The target is a DUF3489 domain-containing protein from Roseobacteraceae.

Target sequence (possibly one domain of the protein): MAKSRQTKTDKVREMLSRPQGSSLESICKATGWQSHSARAVLSGFRKAGYTVVRSTDGKNNKTRSVYRITASPEMAT

Starting nanobody, numbered sequentially along the chain: DVQLQASGGGSVQAGGSLRLSCVASQNINNFLDMGWYRQVPGSQRERVALIGRTRTKYAGSVEGRFTISRDNAKNSIYLQMNNLKPEDSAVYYCRALRYRTYWGQGTQVTVSS

Folding the sequences together gives this model.
């Protein structure tokens, strides 16, 4: 293997695999990515077979999406 | 790095039981899922049982006979194997998924007629 260190994509997958998940803002802060790049990576997770769910914090009038991975490709089928 | 140590294999007669254990070097709450796979020489590893945050999943050939479980305090998963058959003979591997897949070195299970 070229490296054993965690890539940014691996880091995001780990952030979303925690029970609390992560907001898009937190993903961008952790990676240095812009929103469109973070969204592309989330789309890539779905294409790879991960179950990525979105929930919203509906508190007050602000909508804030929290993303979580709830199943691996192996578990989802 | 994550290290997985599988144990509990051995030889039993058909109809017998074994319990496999897999101890992880990190908190298993960090994994999206864990599971057991098995392999006979010359074949691909096959999934036996998976345990995720809310669900478990079994291969059809072992459903009703095998039970996967988790003990977070001991950073371990287990496979209780009941009513063992000769076709269950294989090397059993523990697998864990965090952001990538990690494998243990396996434990041999041999079931004789």
């Amino acid at each position: 293997m070229a490296k054993s260190r965690q890539t940014k994509t691996d880091k995001v997958r780990e952030m979303l695999s925690r029970p609390q998940g992560s907001s898009l803002e937190s993903i961008c802060k952790a990676t240095g990515w812009q929103s469109h790049s973070a969204r592309a990576v989330l789309s890539g997770f779905r294409k790879a077979g991960y179950t990525v769910v979105r929930s919203t914090d509906g508190k007050n009038n602000k909508t804030r999406s929290v993303y979580r991975i709830t199943a691996s490709p192996e578990m989802a089928t | 790095d994550v290290q997985l140590q599988a144990s509990g294999g051995g030889s039993v007669q058909a109809g017998g039981s074994l319990r496999l254990s897999c101890v992880a070097s990190q908190n298993i709450n960090n994994f999206l899922d864990m599971g057991w796979y098995r392999q006979v020489p010359g074949s691909q590893r096959e999934r036996v049982a998976l345990i995720g945050r809310t669900r478990t999943k079994y291969a059809g050939s072992v459903e009703g006979r095998f039970t996967i479980s988790r003990d977070n305090a001991k950073n371990s998963i287990y496979l209780q194997m009941n009513n063992l058959k000769p076709e269950d003979s294989a090397v059993y591997y523990c697998r864990a998924l965090r952001y990538r897949t990690y494998w243990g070195q396996g434990t041999q299970v041999t079931v004789s007629s």

All structures and effects described here came from computational prediction, not measurement, and real binding may differ.

## Mutant 1: D33W, R53K, R95M and R100K

The first mutant changed four binder residues. D33 in CDR1 had hydrogen-bonded to target S72, while R53 in CDR2 had bonded to the backbone of target S17 and rested against P19. In CDR3, R95 and R100 had only grazed target E74 and S4, respectively.

Together, these changes greatly weakened predicted affinity, and the starting design remained the current lead. The mutant could not be placed reliably on the target, so there were no new contacts to read and no way to single out one change.

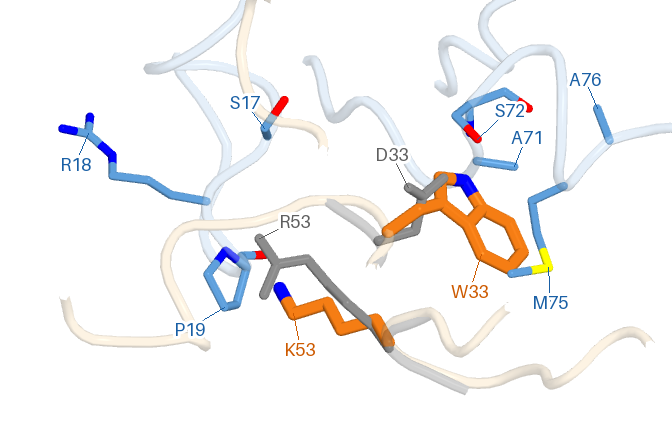
R53K and D33W, laid onto the starting design's pose near target S17, P19 and S72, with old side chains gray, new ones orange and target residues blue. Throughout, dashed lines are the polar contacts of just the one model drawn; the text follows the consensus of the predictions, so the two can differ.

## Mutant 2: L32I

Binder L32, in CDR1, lay against target Y50, I69, A71 and S72, a largely nonpolar patch. With isoleucine there, the binder was predicted to bind more tightly, and this mutant became the current lead.

I32 kept those contacts and also reached target R13 and S17. Elsewhere, binder K57 gained contact with target M75, and binder R53 drew away from target P19. Isoleucine is the same size as leucine but branches nearer the backbone, a shape that probably fitted better between the patch and the neighboring helix.

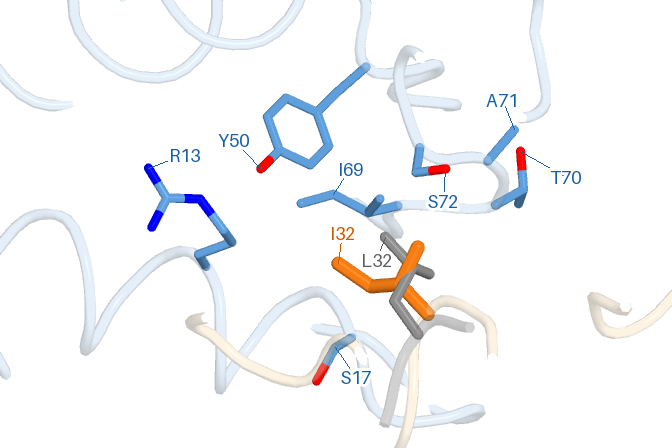
L32I beside target R13, S17, Y50, I69, A71 and S72.

## Mutant 3: R95Y

Binder R95, in CDR3, only brushed target E74. With R95Y, the binder's modelled hold loosened, and the change was dropped.

Y95 made no lasting contact with the target. Binder I32 lost target R13, although binder R53 and L97 picked up target P19 and S72, respectively. Opposite charges attract even without close contact, so the arginine may have been useful near the acidic E74 in a way that neutral tyrosine was not.

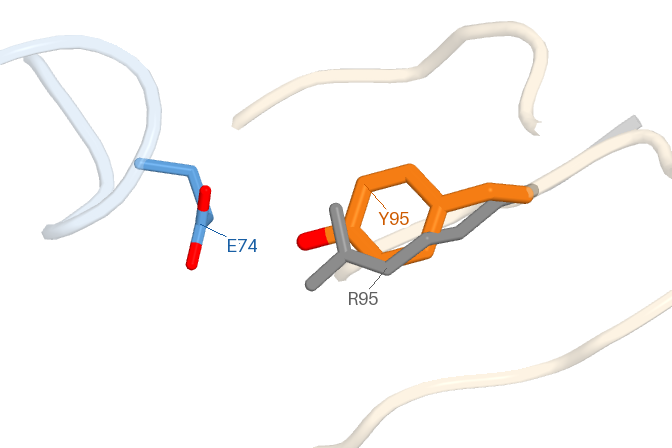
R95Y near target E74.

## Mutant 4: Y99A

Binder Y99, in CDR3, lay across target Q6, D10 and E14, and its backbone hydrogen-bonded to target R13. Given Y99A, the mutant was expected to surpass the current lead in binding, and it took over that role.

A99 kept the backbone bond and the contact with D10. Meanwhile binder I32 lost target Y50, and binder Y37 lost a hydrogen bond to target E74. These contacts do not explain the gain, but they suggest that the ring was dispensable and the backbone did the useful work.

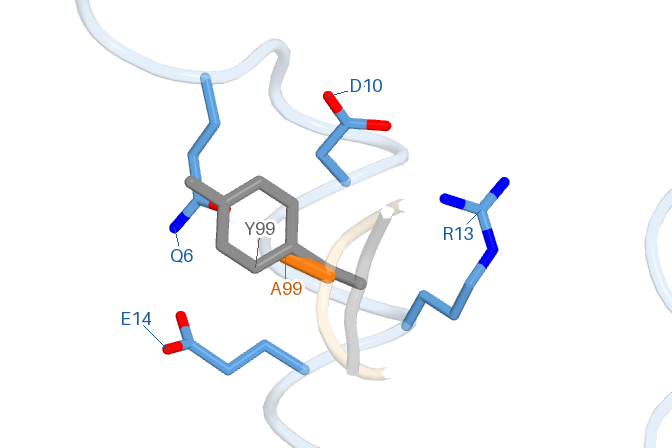
Y99A beside target Q6, D10, R13 and E14.

## Mutant 5: R53V

Binder R53, in CDR2, hydrogen-bonded to the backbone of target S17 and lay close to P19. The predicted verdict on R53V was essentially unchanged binding, so the current lead kept its arginine.

V53 settled instead against R68 and T70 on a target strand. Either this new packing made up for the lost bond, or neither interaction mattered much.

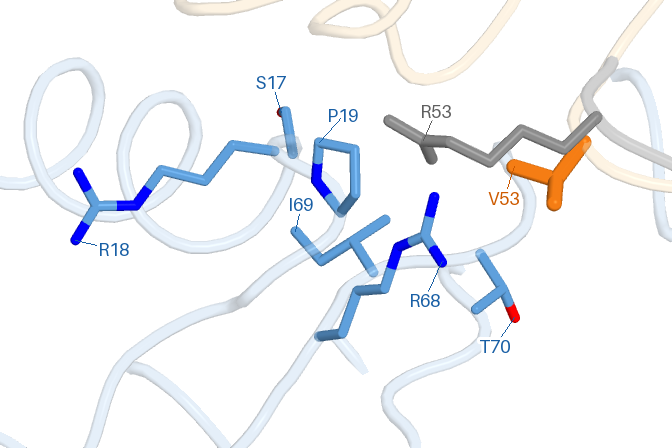
R53V among target S17, P19, R68 and T70.

## Mutant 6: I32V

In the current lead, binder I32 touched target R13, S17, I69, A71 and S72. Shortening it to valine sharply weakened predicted affinity, and I32 stayed.

V32 held on to S17, I69 and A71 but no longer reached R13 or S72. Binder N30 also lost a backbone bond to target S17, and new contacts from binder D33, L97 and R98 did not compensate. Valine branches like isoleucine but is one carbon smaller, so this site apparently needed both the shape and the reach.

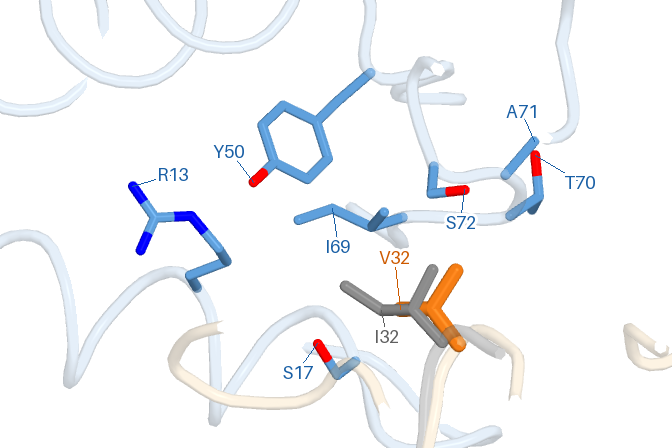
I32V beside target R13, S17, I69, A71 and S72.

## Mutant 7: K57D

Binder K57, in CDR2, hydrogen-bonded to the backbone of target E74 and T77 and leaned on M75. The K57D mutant was predicted to bind far more loosely and was set aside.

D57 made neither bond and only skimmed M75. Binder R55 lost its packing against target M75 too, while binder I32 regained target Y50. A likely problem was the negative charge, poorly suited to a stretch presenting backbone oxygens and the acidic E74.

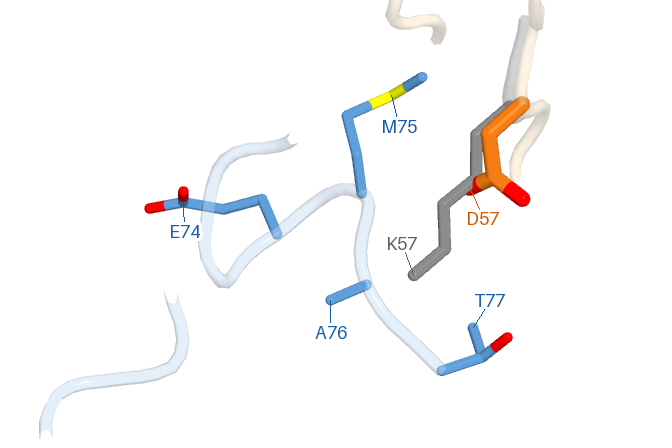
K57D beside target E74, M75 and T77.

## Mutant 8: L97G

Binder L97, in CDR3, made only glancing contact with target R13, Y50 and S72. With L97G, the computed hold on the target loosened greatly, so the leucine was retained.

G97 had no consistent target contact. Despite some gains elsewhere, binder I32 lost target R13, binder N30 lost its bond to target S17, and binder K57 lost its bond to target E74. Glycine removes the side chain and frees the backbone, so L97 may have been bracing the binding loops. A residue that hardly meets the target can still matter.

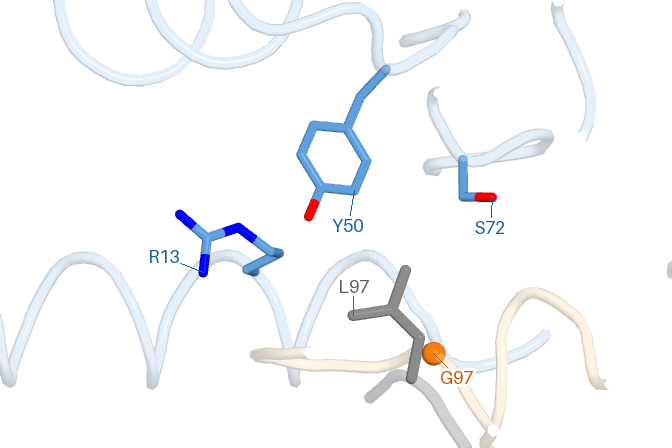
L97G near target R13, Y50 and S72.

## Mutant 9: A99W

Binder A99 touched target D10 and bonded through its backbone to target R13. Given tryptophan here, the mutant was expected to roughly equal the current lead, which kept A99.

W99 preserved the backbone bond and covered target Q6, D10 and E14, as tyrosine had. The contacts of binder I32 with target Y50 and binder Y37 with target E74 also returned. The added contact brought no evident benefit, yet bulk was tolerated, so size alone cannot explain why alanine had beaten tyrosine.

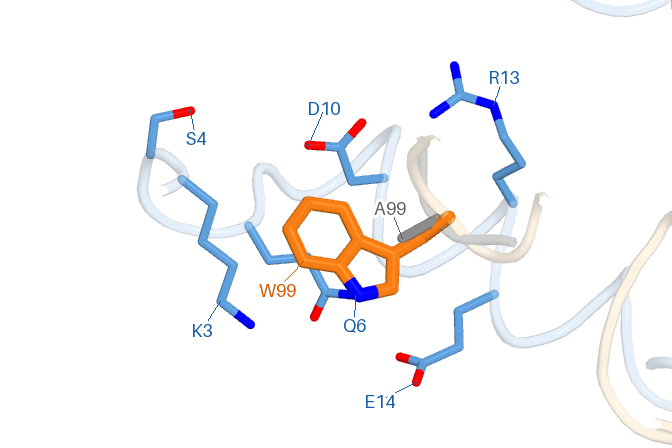
A99W beside target Q6, D10, R13 and E14.

## Mutant 10: A99S

This change added a hydroxyl to binder A99, beside target D10 and R13. The predicted verdict was about the same binding, and alanine again stayed.

S99 reproduced the D10 contact and the backbone bond to R13, while binder L97 moved against target S72. Alanine, serine and tryptophan could all supply that backbone bond, which probably explains their similar results.

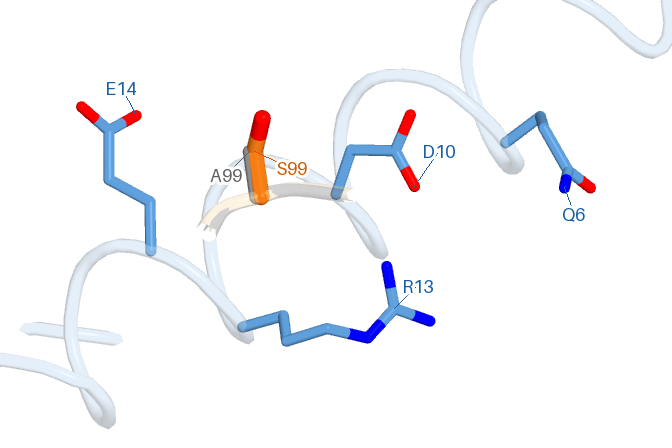
A99S beside target D10 and R13.

## Mutant 11: K57H

Binder K57 again offered its bonds to the backbone of target E74 and T77 and its contact with M75. Replacing it with histidine left predicted affinity about as it was, and the change was not adopted.

H57 only lightly touched M75 and T77, while binder framework residue R47 gained a bond to the backbone of target E74. The lysine's bonds thus seemed replaceable. Both histidine and aspartate lost them, which points to aspartate's charge as the likelier cause of its poor result.

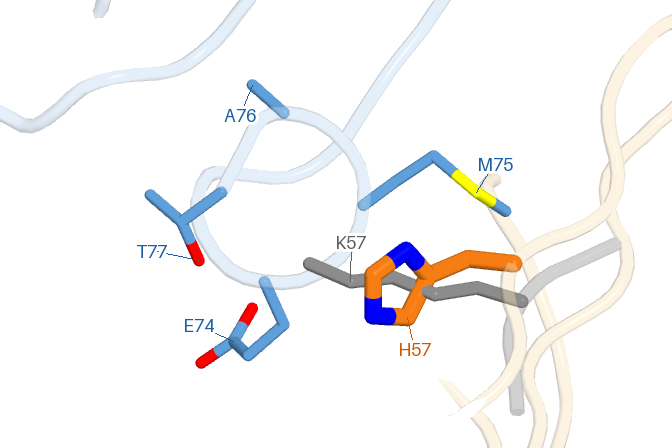
K57H beside target E74, M75 and T77.

## Mutant 12: L50F

Binder L50, in CDR2, nestled against target E74 and M75. With phenylalanine, the binder was predicted to bind much more loosely, and the current lead was unchanged.

F50 touched M75 but not E74, and binder R55 lost both its bond to and its packing against target M75. New contacts from binder D33, Y37 and K57 did not offset this. The rigid ring was probably too large for the space, disturbing how M75 sat against CDR2.

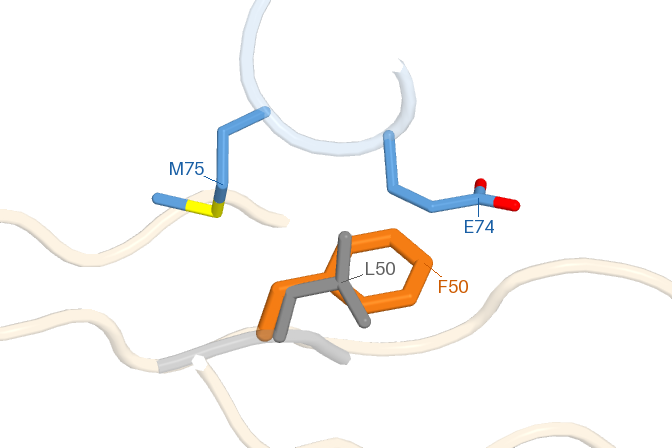
L50F beside target E74 and M75.

## Mutant 13: L50E

The same leucine, against target E74 and M75, was next changed to glutamate. With L50E, the modelled hold loosened considerably, and L50 was kept.

E50 lost the leucine's packing and put a negative charge close to target E74. Binder I32 also traded target R13 for Y50. Repulsion between the acids, together with the loss of a greasy partner for M75, probably accounted for the decline.

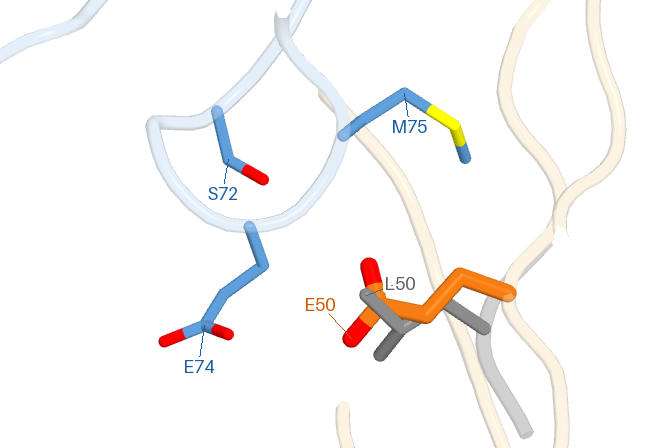
L50E near target S72, E74 and M75.

## Mutant 14: R55G

Binder R55, in CDR2, lay against target M75 and hydrogen-bonded to its backbone. Given R55G, the mutant was expected to roughly match the current lead, and it was not carried forward.

G55 retained only a faint contact with M75. The arginine's interactions apparently added little, perhaps because a long, flexible side chain gives up freedom of movement to make them.

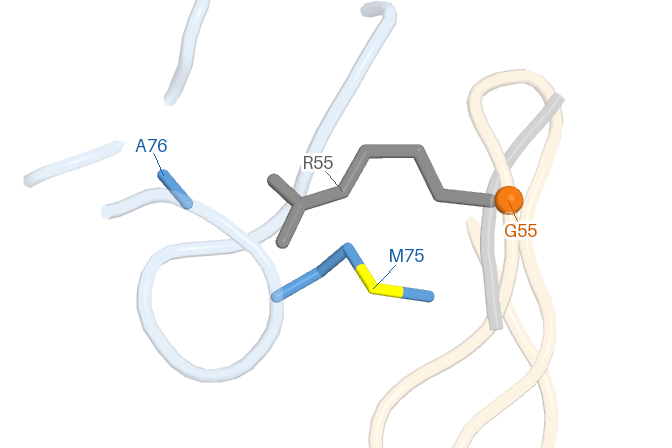
R55G beside target M75 and A76.

## Mutant 15: D33S

Binder D33, in CDR1, hydrogen-bonded to target S72. The predicted verdict on D33S was greatly reduced binding, so the aspartate remained.

S33 only just reached S72 and made no bond, although binder I32 regained target Y50. Serine is shorter and uncharged, and it probably could not replace the carboxylate as an acceptor. Unlike the bond from R55, this one appeared important.

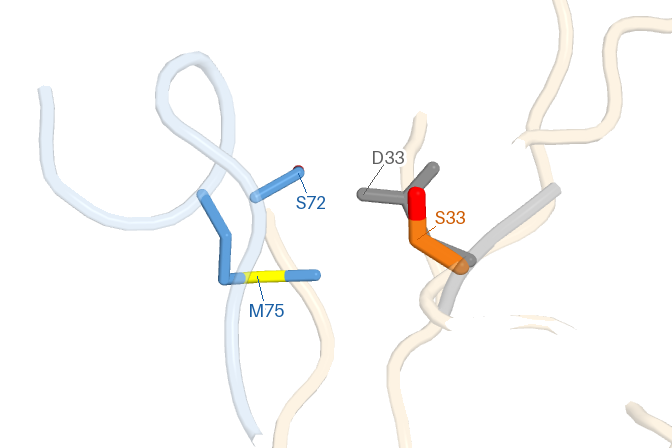
D33S near target S72 and M75.

## Mutant 16: N29S, R53V, T54G and R98S

These changes spanned all three binder loops. N29 in CDR1 had grazed target P19. In CDR2, R53 had bonded to the backbone of target S17 and touched P19, while T54 had no regular contact. R98 in CDR3 had packed against target E14 and formed a salt bridge with it.

The combination improved predicted affinity and became the current lead. S29 lightly touched target S17 and P19, V53 target R68 and T70, and S98 target R13, E14 and S17, while G54 stayed clear. Binder N30 exchanged its backbone bond to target S17 for contact with R18, and binder I32 regained target Y50.

Smaller side chains may have let the loops settle better, even without the salt bridge. No single change can be credited, and R53V alone had been neutral.

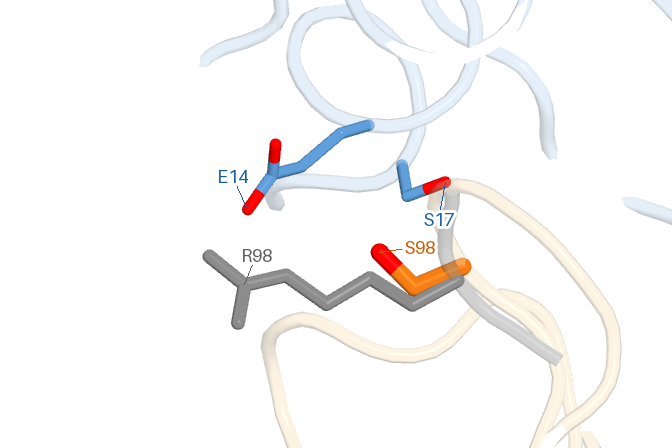
R98S beside target E14 and S17.

## Mutant 17: N30D, D33P, G52S and K57L

In the binder's CDR1, N30 rested against target R18 and D33 bonded to target S72. In CDR2, G52 skimmed target M75, while K57 touched it and bonded to the backbone of target E74 and T77. This mutant was predicted to bind far more loosely, and none of its changes was kept.

No dependable bound arrangement emerged. D33P is a reasonable suspect, since serine had already fared badly there and proline constrains the backbone, but the four changes cannot be separated.

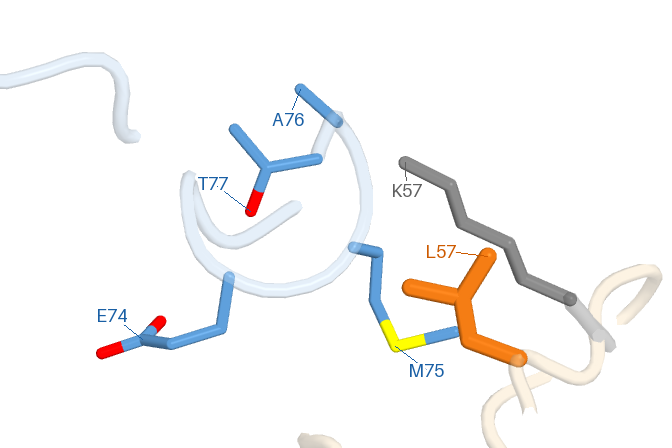
K57L beside target E74, M75 and T77.

## Mutant 18: L50D

Binder L50 still lay against target E74 and M75. With aspartate in its place, the computed hold loosened sharply, and the current lead stood.

D50 touched M75 but brought a like charge close to E74, and the binder shifted on the target. As with glutamate, repulsion was the likely cause. Taken with the phenylalanine result, this suggested a site selective for both charge and shape.

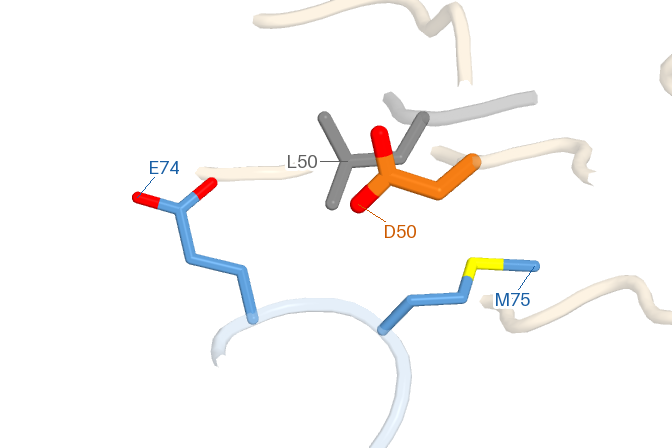
L50D beside target E74 and M75.

## The final design

The best design was mutant 16, which carried N29S, L32I, R53V, T54G, R98S and Y99A. It was predicted to bind far better than the starting nanobody, and its interface was modelled with confidence.

Final sequence: DVQLQASGGGSVQAGGSLRLSCVASQNISNFIDMGWYRQVPGSQRERVALIGVGRTKYAGSVEGRFTISRDNAKNSIYLQMNNLKPEDSAVYYCRALSARTYWGQGTQVTVSS

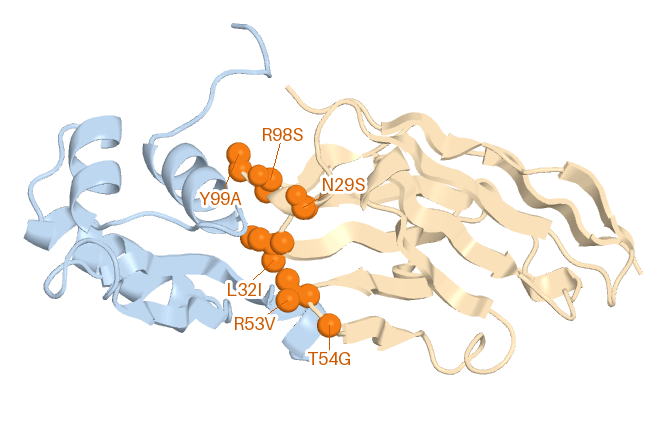
The whole final complex, with the target pale blue, the binder pale orange and side chains that differ from the start shown as orange spheres.

## What this target wants from a binder

The predictions favor an interface built around binder positions 32, 33 and 50. Position 32 was best as isoleucine, spanning target R13, S17, Y50, I69, A71 and S72; leucine was poorer and valine much poorer. Position 33 favored aspartate, bonding to target S72. Position 50 favored leucine against target E74 and M75, over an aromatic ring or either acid.

In support, the predictions favor keeping binder L97 despite its light contact, and binder R95, which formed a salt bridge with target E74 in the final design. Position 57 accepted lysine or histidine. Position 99 bonded to target R13 through its backbone and did about equally well as alanine, serine or tryptophan, though less well as tyrosine. The binder's arginines at 53, 55 and 98 appeared dispensable, the last tested only in combination.

The changes to avoid, on these predictions, are negative charge at binder positions 50 and 57 near target E74, added bulk at 50, and trimming the side chains at 32, 33 or 97.